Designing a minibinder for the strand edge of an Elioraea DUF4258 protein

The edge of a beta strand poses an awkward chemical problem. Its backbone offers hydrogen bonds, but water already satisfies them, so a binder must also suit the surrounding side chains. On this target, a DUF4258 domain-containing protein from Elioraea, those include acids, bases and hydrophobic groups spread over strands and neighboring helices.

The target sequence: MIGTRVAIEAGAPVLTPAQMAAALGLDERALRDELRAGRVFSLVERGEGRDAGRLRGRLRWRSLEVVLVIDADGTVLEMARSGEWRR

The starting binder, 65 residues long: RWERVFELRVSKDPNDIISIEVIGANGESYLFQFFPGDDVDEQLEDLSEEVRAAVRSLVEAALAQ

The binder lays its first strand along target residues S42 to E48, while its second helix runs from near target E9 toward target R36. All structures and changes in binding here come from computation, not measurement. Each step edits the best design so far, called the parent.

Step 1. If the binder is given F6S, R9T and E49W, it is predicted to bind far worse. On the parent's strand, F6 rests on target V44 and R9 reaches target G38 and F41, while E49 on the helix only grazes target A10. Shortening both strand side chains may remove useful surface, but the variant cannot be placed reliably on the target, so its contacts are unknown.

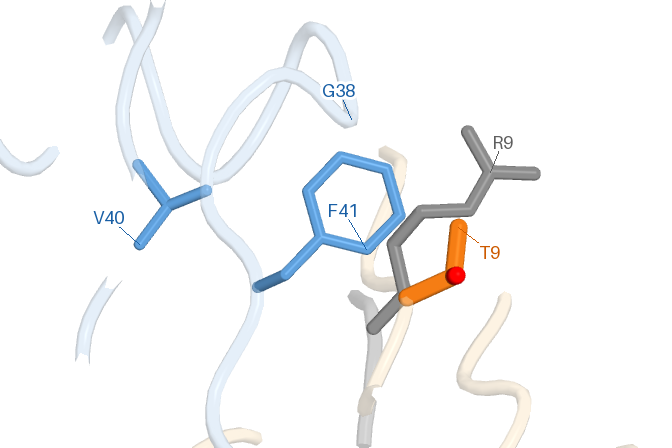
R9T overlaid on the parent's pose near target G38, V40 and F41, with the old side chain gray, the new one orange and target residues blue. In every panel, a dashed line is a polar contact in that particular model; only those that persist from model to model count as bonds in the text.

Step 2. When E7I, R9D, E49Y and R56H are introduced, the predicted complex is far weaker, with no dependable arrangement. In the parent, E7 lies against target L43, and binder R56 forms a salt bridge with target E9. Histidine would replace that charge poorly, and aspartate at position 9 probably lacks the reach to cover target F41.

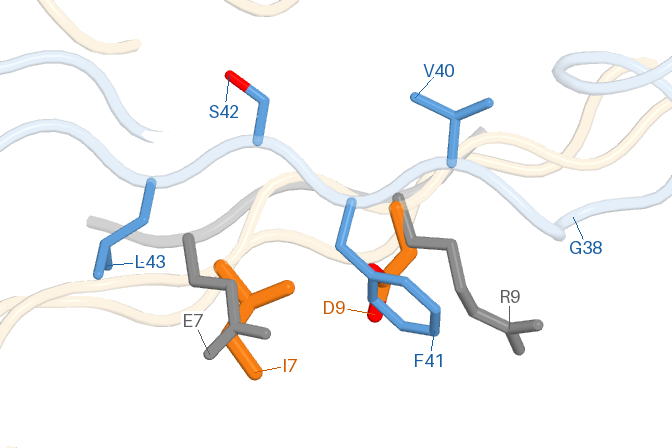
R9D and E7I overlaid on the parent's pose near target G38, F41 and L43.

Step 3. Introduced into the parent, W2F, E3R and A61I produce a predicted gain in binding. On the strand, F2 keeps much of tryptophan's seat, including target G47, L55 and V69, and R3 turns a like-charge encounter with target E48 into a salt bridge. On the helix, I61 extends beyond alanine's contact with target P17 to M20, L31 and L35. Charge pairing and hydrophobic burial may both outweigh losses such as the salt bridge to target E9. This becomes the parent.

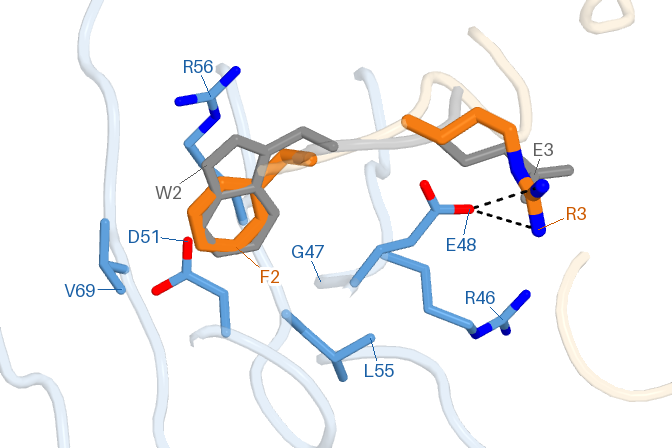
W2F and E3R beside target G47, E48, L55 and V69.

Step 4. With F2P and F6M, the binder is expected to bind far less tightly. No trustworthy complex emerges. Proline fits poorly in a paired strand and cannot spread over target G47 and L55 as the F2 ring does, while methionine replaces a second ring, the one on target V44. Either edit could be responsible.

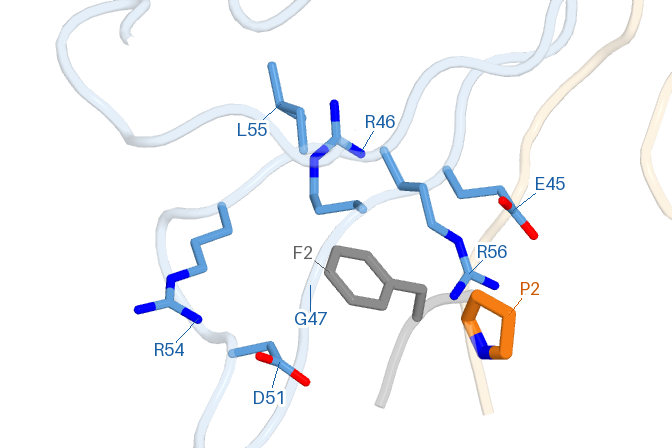
F2P overlaid on the parent's pose near target G47, R54, L55 and R56.

Step 5. The E7D, L8I, E50K variant is predicted to be a far weaker binder than the parent. Its placement is unresolved, but the parent's salt bridges suggest a reason: E7 pairs with target R60, and helix residue E50 with target R46. Aspartate shortens one partner and lysine reverses the other's charge. L8, whose backbone bonds to target S42, also changes shape.

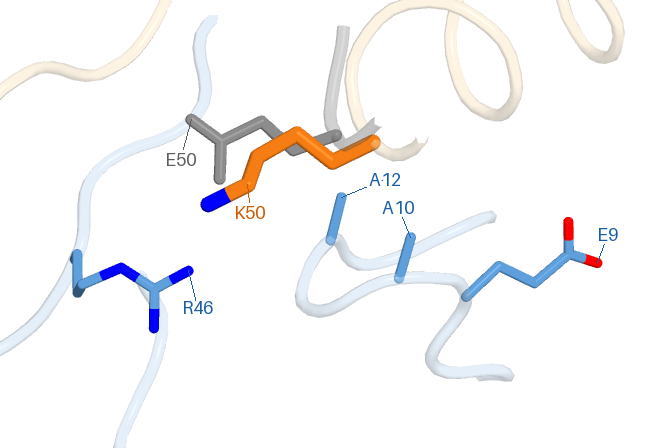
E50K beside target E9, A10, A12 and R46.

Step 6. Try F2K, R3N, A53S and I61V, and modelled binding drops sharply. The variant finds no clear seat. Lysine replaces the ring at position 2, asparagine cannot keep the salt bridge to target E48, and serine alters the helix surface facing target E9. Valine also trims position 61, so several losses may add up.

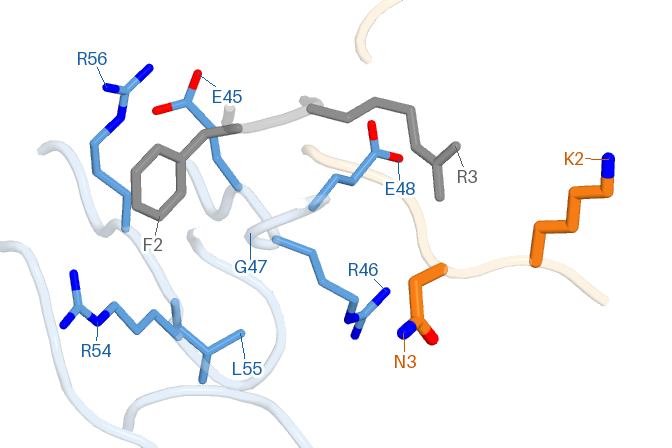
F2K and R3N overlaid on the parent's pose near target R46, G47, E48 and R56.

Step 7. Given F2L, F6R and L58I, the binder is expected to bind far worse. With no reliable structure, the reasons are inferred from the parent. Leucine lacks the flat face of F2, arginine brings charge next to hydrophobic target V44, and isoleucine reshapes the helix contact with target M20.

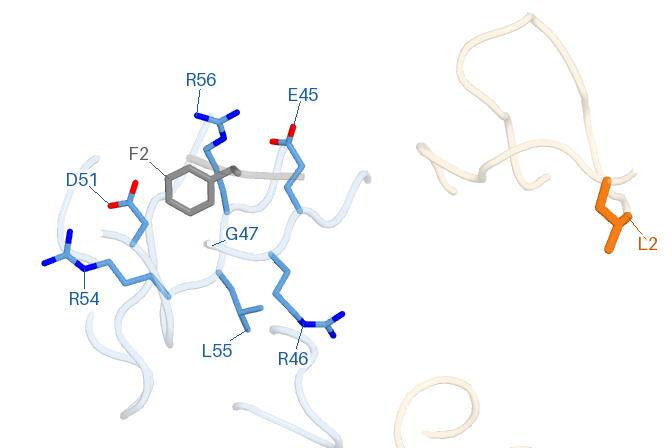
F2L overlaid on the parent's pose near target G47, D51, L55 and R56.

Step 8. When E7D, R9L and V10I enter the strand, the computed complex is far weaker, and its geometry is uncertain. The shorter acid may fall short of target R60, and leucine may fit poorly where R9 lies along target G38 and F41. Binder V10 only skims target L35, G38 and V40, so its part is hard to judge.

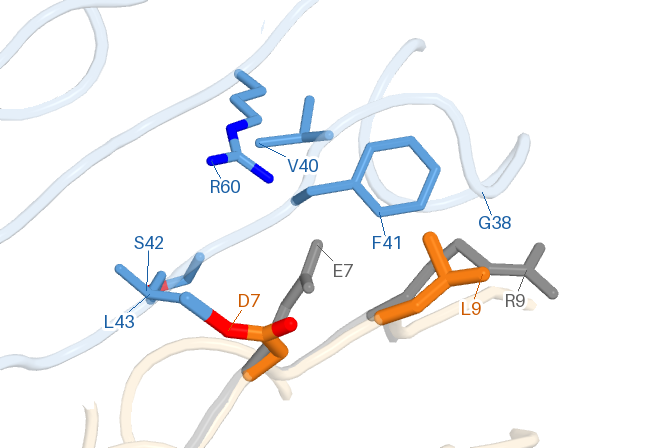
R9L and E7D beside target G38, F41, L43 and R60.

Step 9. Introduced into the parent, F6M, E50S, S57D and I61T produce a large predicted loss in binding. The new contacts cannot be read reliably. Threonine would put a hydroxyl into the hydrophobic patch of target P17, M20, L31 and L35, and aspartate a charge near target V14 and L15. The binder also gives up its ring on target V44 and the acid paired with target R46.

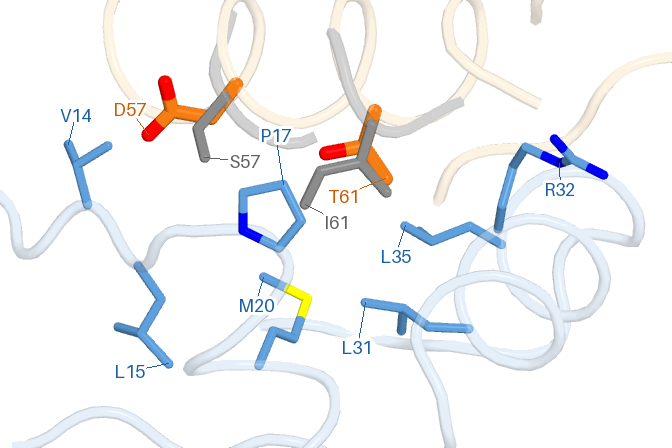
I61T and S57D overlaid on the parent's pose near target V14, L15, P17 and L35.

Step 10. With E7L and A62N, the binder is expected to bind far less tightly. It has no well-defined position on the target. Leucine cannot pair with target R60, and asparagine adds a polar group where the helix backbone bonds to target R36. The two possible costs cannot be separated.

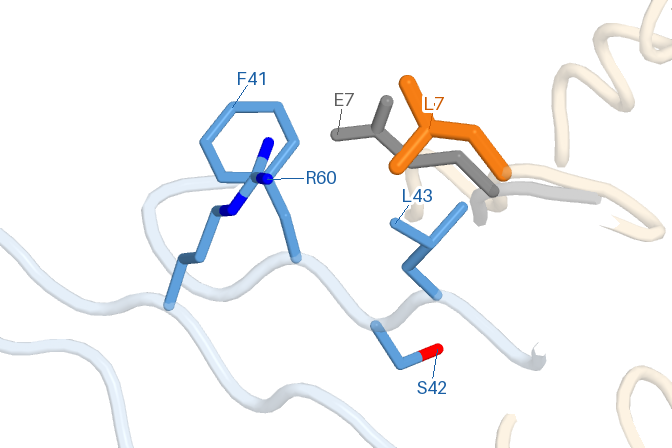
E7L beside target F41, S42, L43 and R60.

Step 11. The R1M, F6Y, K12F, R56W variant is a weaker predicted binder than the parent. On the strand, M1, Y6 and F12 keep the backbone bonds to target E48, V44 and R36 respectively, and binder position 56 has no lasting contact before or after. Binder A64, in the terminal loop, loses a backbone bond to target R36, but the contacts otherwise explain little.

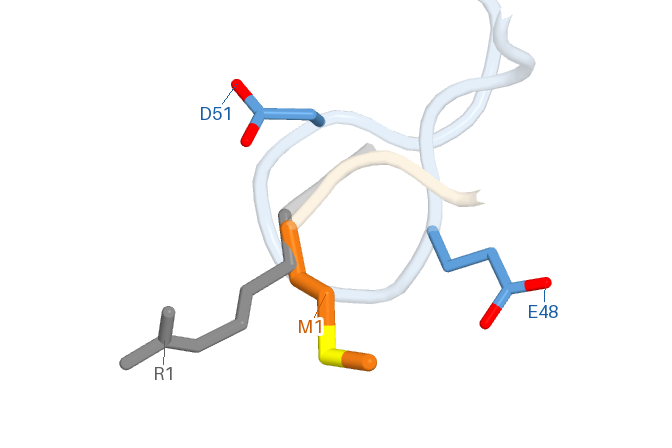
R1M beside target E48 and D51.

Step 12. Try E49F and A53N on the helix, and predicted binding drops. F49 settles onto target A10, which glutamate only brushed, but N53 loses alanine's close fit against target E9. Asparagine also favors helices less than alanine does, so its cost may exceed anything the new ring adds.

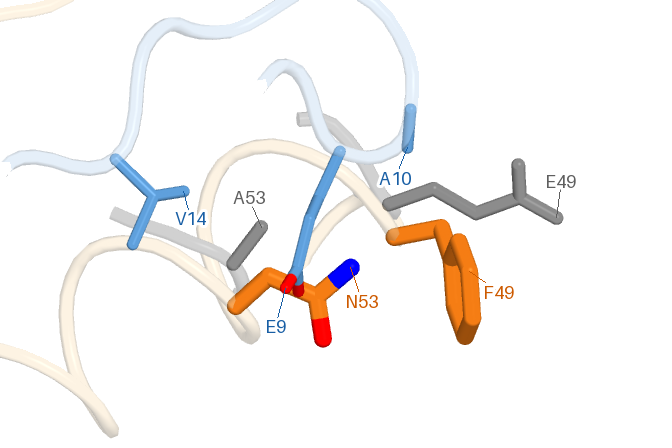
A53N and E49F beside target E9, A10 and V14.

Step 13. If the binder is given F2Y, I61V and L63V, it is predicted to bind worse. Y2 picks up target E45 and R46 but loses V69, perhaps because its hydroxyl prefers polar surroundings. V61 touches the same target residues as isoleucine with less bulk, and position 63 stays peripheral. Poorer burial may explain the decline, which comes even though binder R56 regains its salt bridge to target E9.

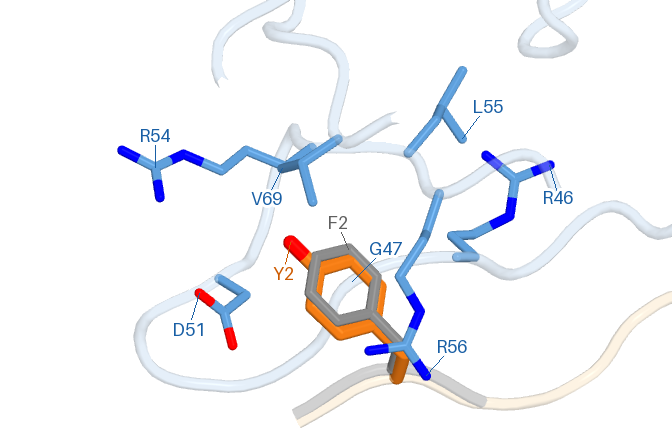
F2Y beside target R46, G47, L55 and V69.

Step 14. When E7K and L58F are introduced, the modelled complex is weaker. F58 extends leucine's contact with target M20 to L35, V40, F41 and S42, and nearby packing grows too. K7, however, replaces the salt bridge to target R60 with a close pair of positive charges. That repulsion may outweigh the added contact, or the larger ring may crowd the site.

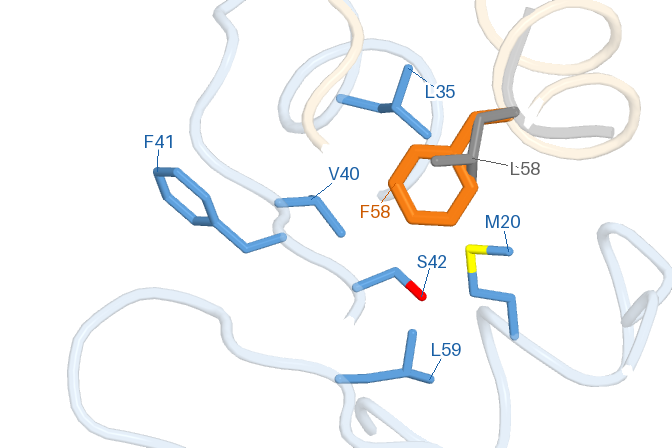
L58F beside target M20, L35, V40, F41 and S42.

Step 15. Introduced into the parent, F2R and A64G produce a large computed loss in binding. No convincing complex forms in the prediction. Arginine would bring positive charge into the ring's seat beside target R54 and R56, while glycine may loosen the binder loop that bonds to target R36.

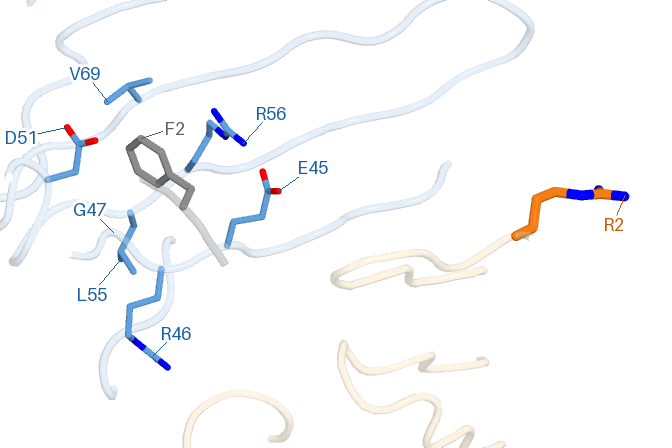
F2R overlaid on the parent's pose near target G47, D51, R56 and V69.

Step 16. With R1M, R9Q, A54N and A62L, the binder is expected to bind far more tightly. On the helix, N54 bonds to the backbone of target P13 and lies against V14, where alanine had no steady contact, and L62 trades a backbone bond for packing against target L35 and R36. On the strand, Q9 bonds to the backbone of target G38 while still touching F41, and M1 adds packing against target E48. Together these appear to outweigh the lost salt bridge to target R46 and a smaller footprint for binder I61. All four edits carry forward.

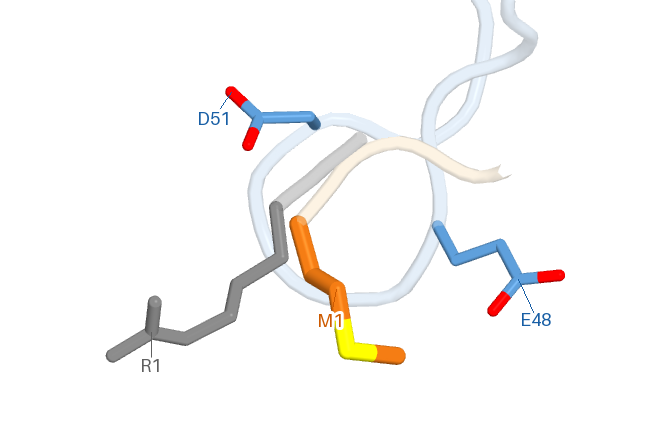
R1M beside target E48 and D51.

Step 17. The K12M, Q43V variant is predicted to be a stronger binder than the parent. M12 keeps lysine's backbone bond and packing with target R36, and position 43, on the binder's first helix, has no steady target contact either way. Removing a positive charge near that arginine may help, and binder L62 and A64 gain backbone bonds in the same area, though some strand packing is lost. Neither edit is tested alone, and both are kept.

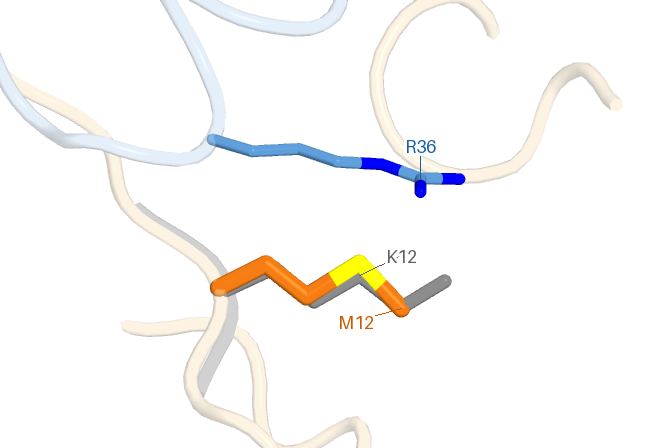
K12M beside target R36.

Step 18. Try F6S, E7G and A53H, and modelled binding drops. S6 retains the backbone bond to target V44 but loses the ring's packing against target A12 and V44. Position 7 remains in light contact, and H53 still rests on target E9. Lost hydrophobic cover and a strand loosened by glycine are plausible causes.

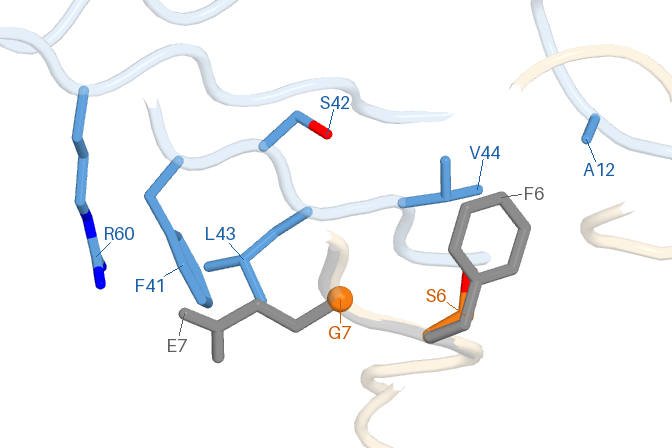
F6S and E7G beside target A12, L43, V44 and R60.

Step 19. Given F6W, M12D, E49I and E50K, the binder is predicted to bind far worse. W6 preserves phenylalanine's contacts, and positions 49 and 50 remain marginal. D12 loses the backbone bond and packing with target R36 despite its complementary charge, and binder A64 loses its bond to that arginine too. This suggests that the spot suits a longer side chain, although the other edits may contribute.

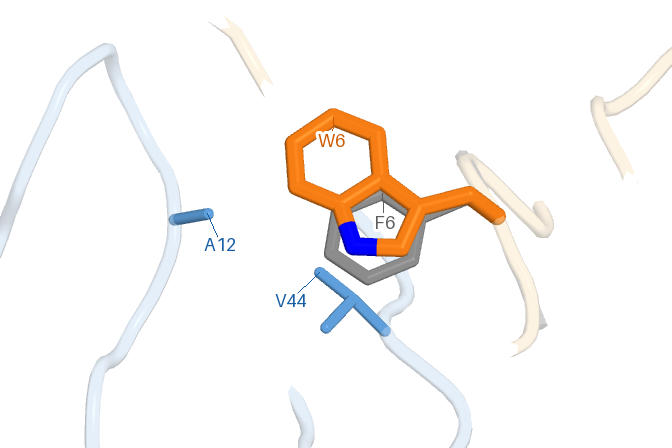
F6W beside target A12 and V44.

The best design comes from step 17. It carries R1M, W2F, E3R, R9Q, K12M, Q43V, A54N, A61I and A62L, and is predicted to bind far better than the start, with a confidently modelled interface.

Its sequence: MFRRVFELQVSMDPNDIISIEVIGANGESYLFQFFPGDDVDEVLEDLSEEVRANVRSLVEILLAQ

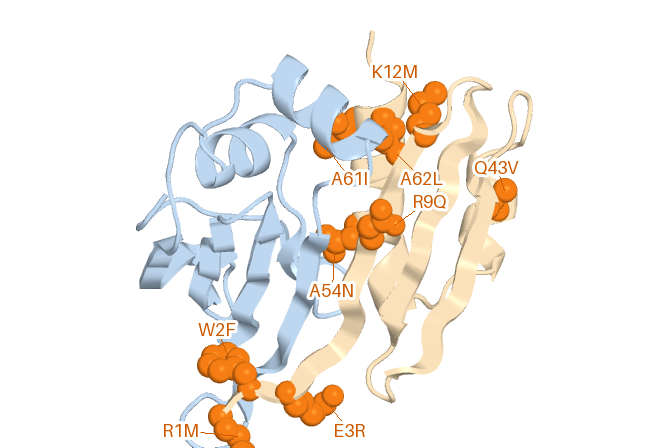
The final complex, with the target pale blue, the binder pale orange and side chains that differ from the start as orange spheres.

For this target, the predictions favor a binder strand that pairs its backbone with target S42, V44, R46 and E48 and adds well-matched side chains. That means phenylalanine at binder position 2, arginine at 3 opposite target E48, an aromatic ring at 6 over target A12 and V44, glutamine at 9 reaching target G38, and methionine at 12 along target R36. On the binder helix, they favor a small residue at 53, a hydrogen-bonding amide at 54, and aliphatic side chains at 58, 61 and 62 against target P17, M20 and L35.

They disfavor variants with proline or a positive charge at binder position 2, no ring at 6, lysine at 7 facing target R60, aspartate at 12, or polar residues at 61 and 62. Because the edits always come in groups, each of these preferences is an inference from the combinations tried.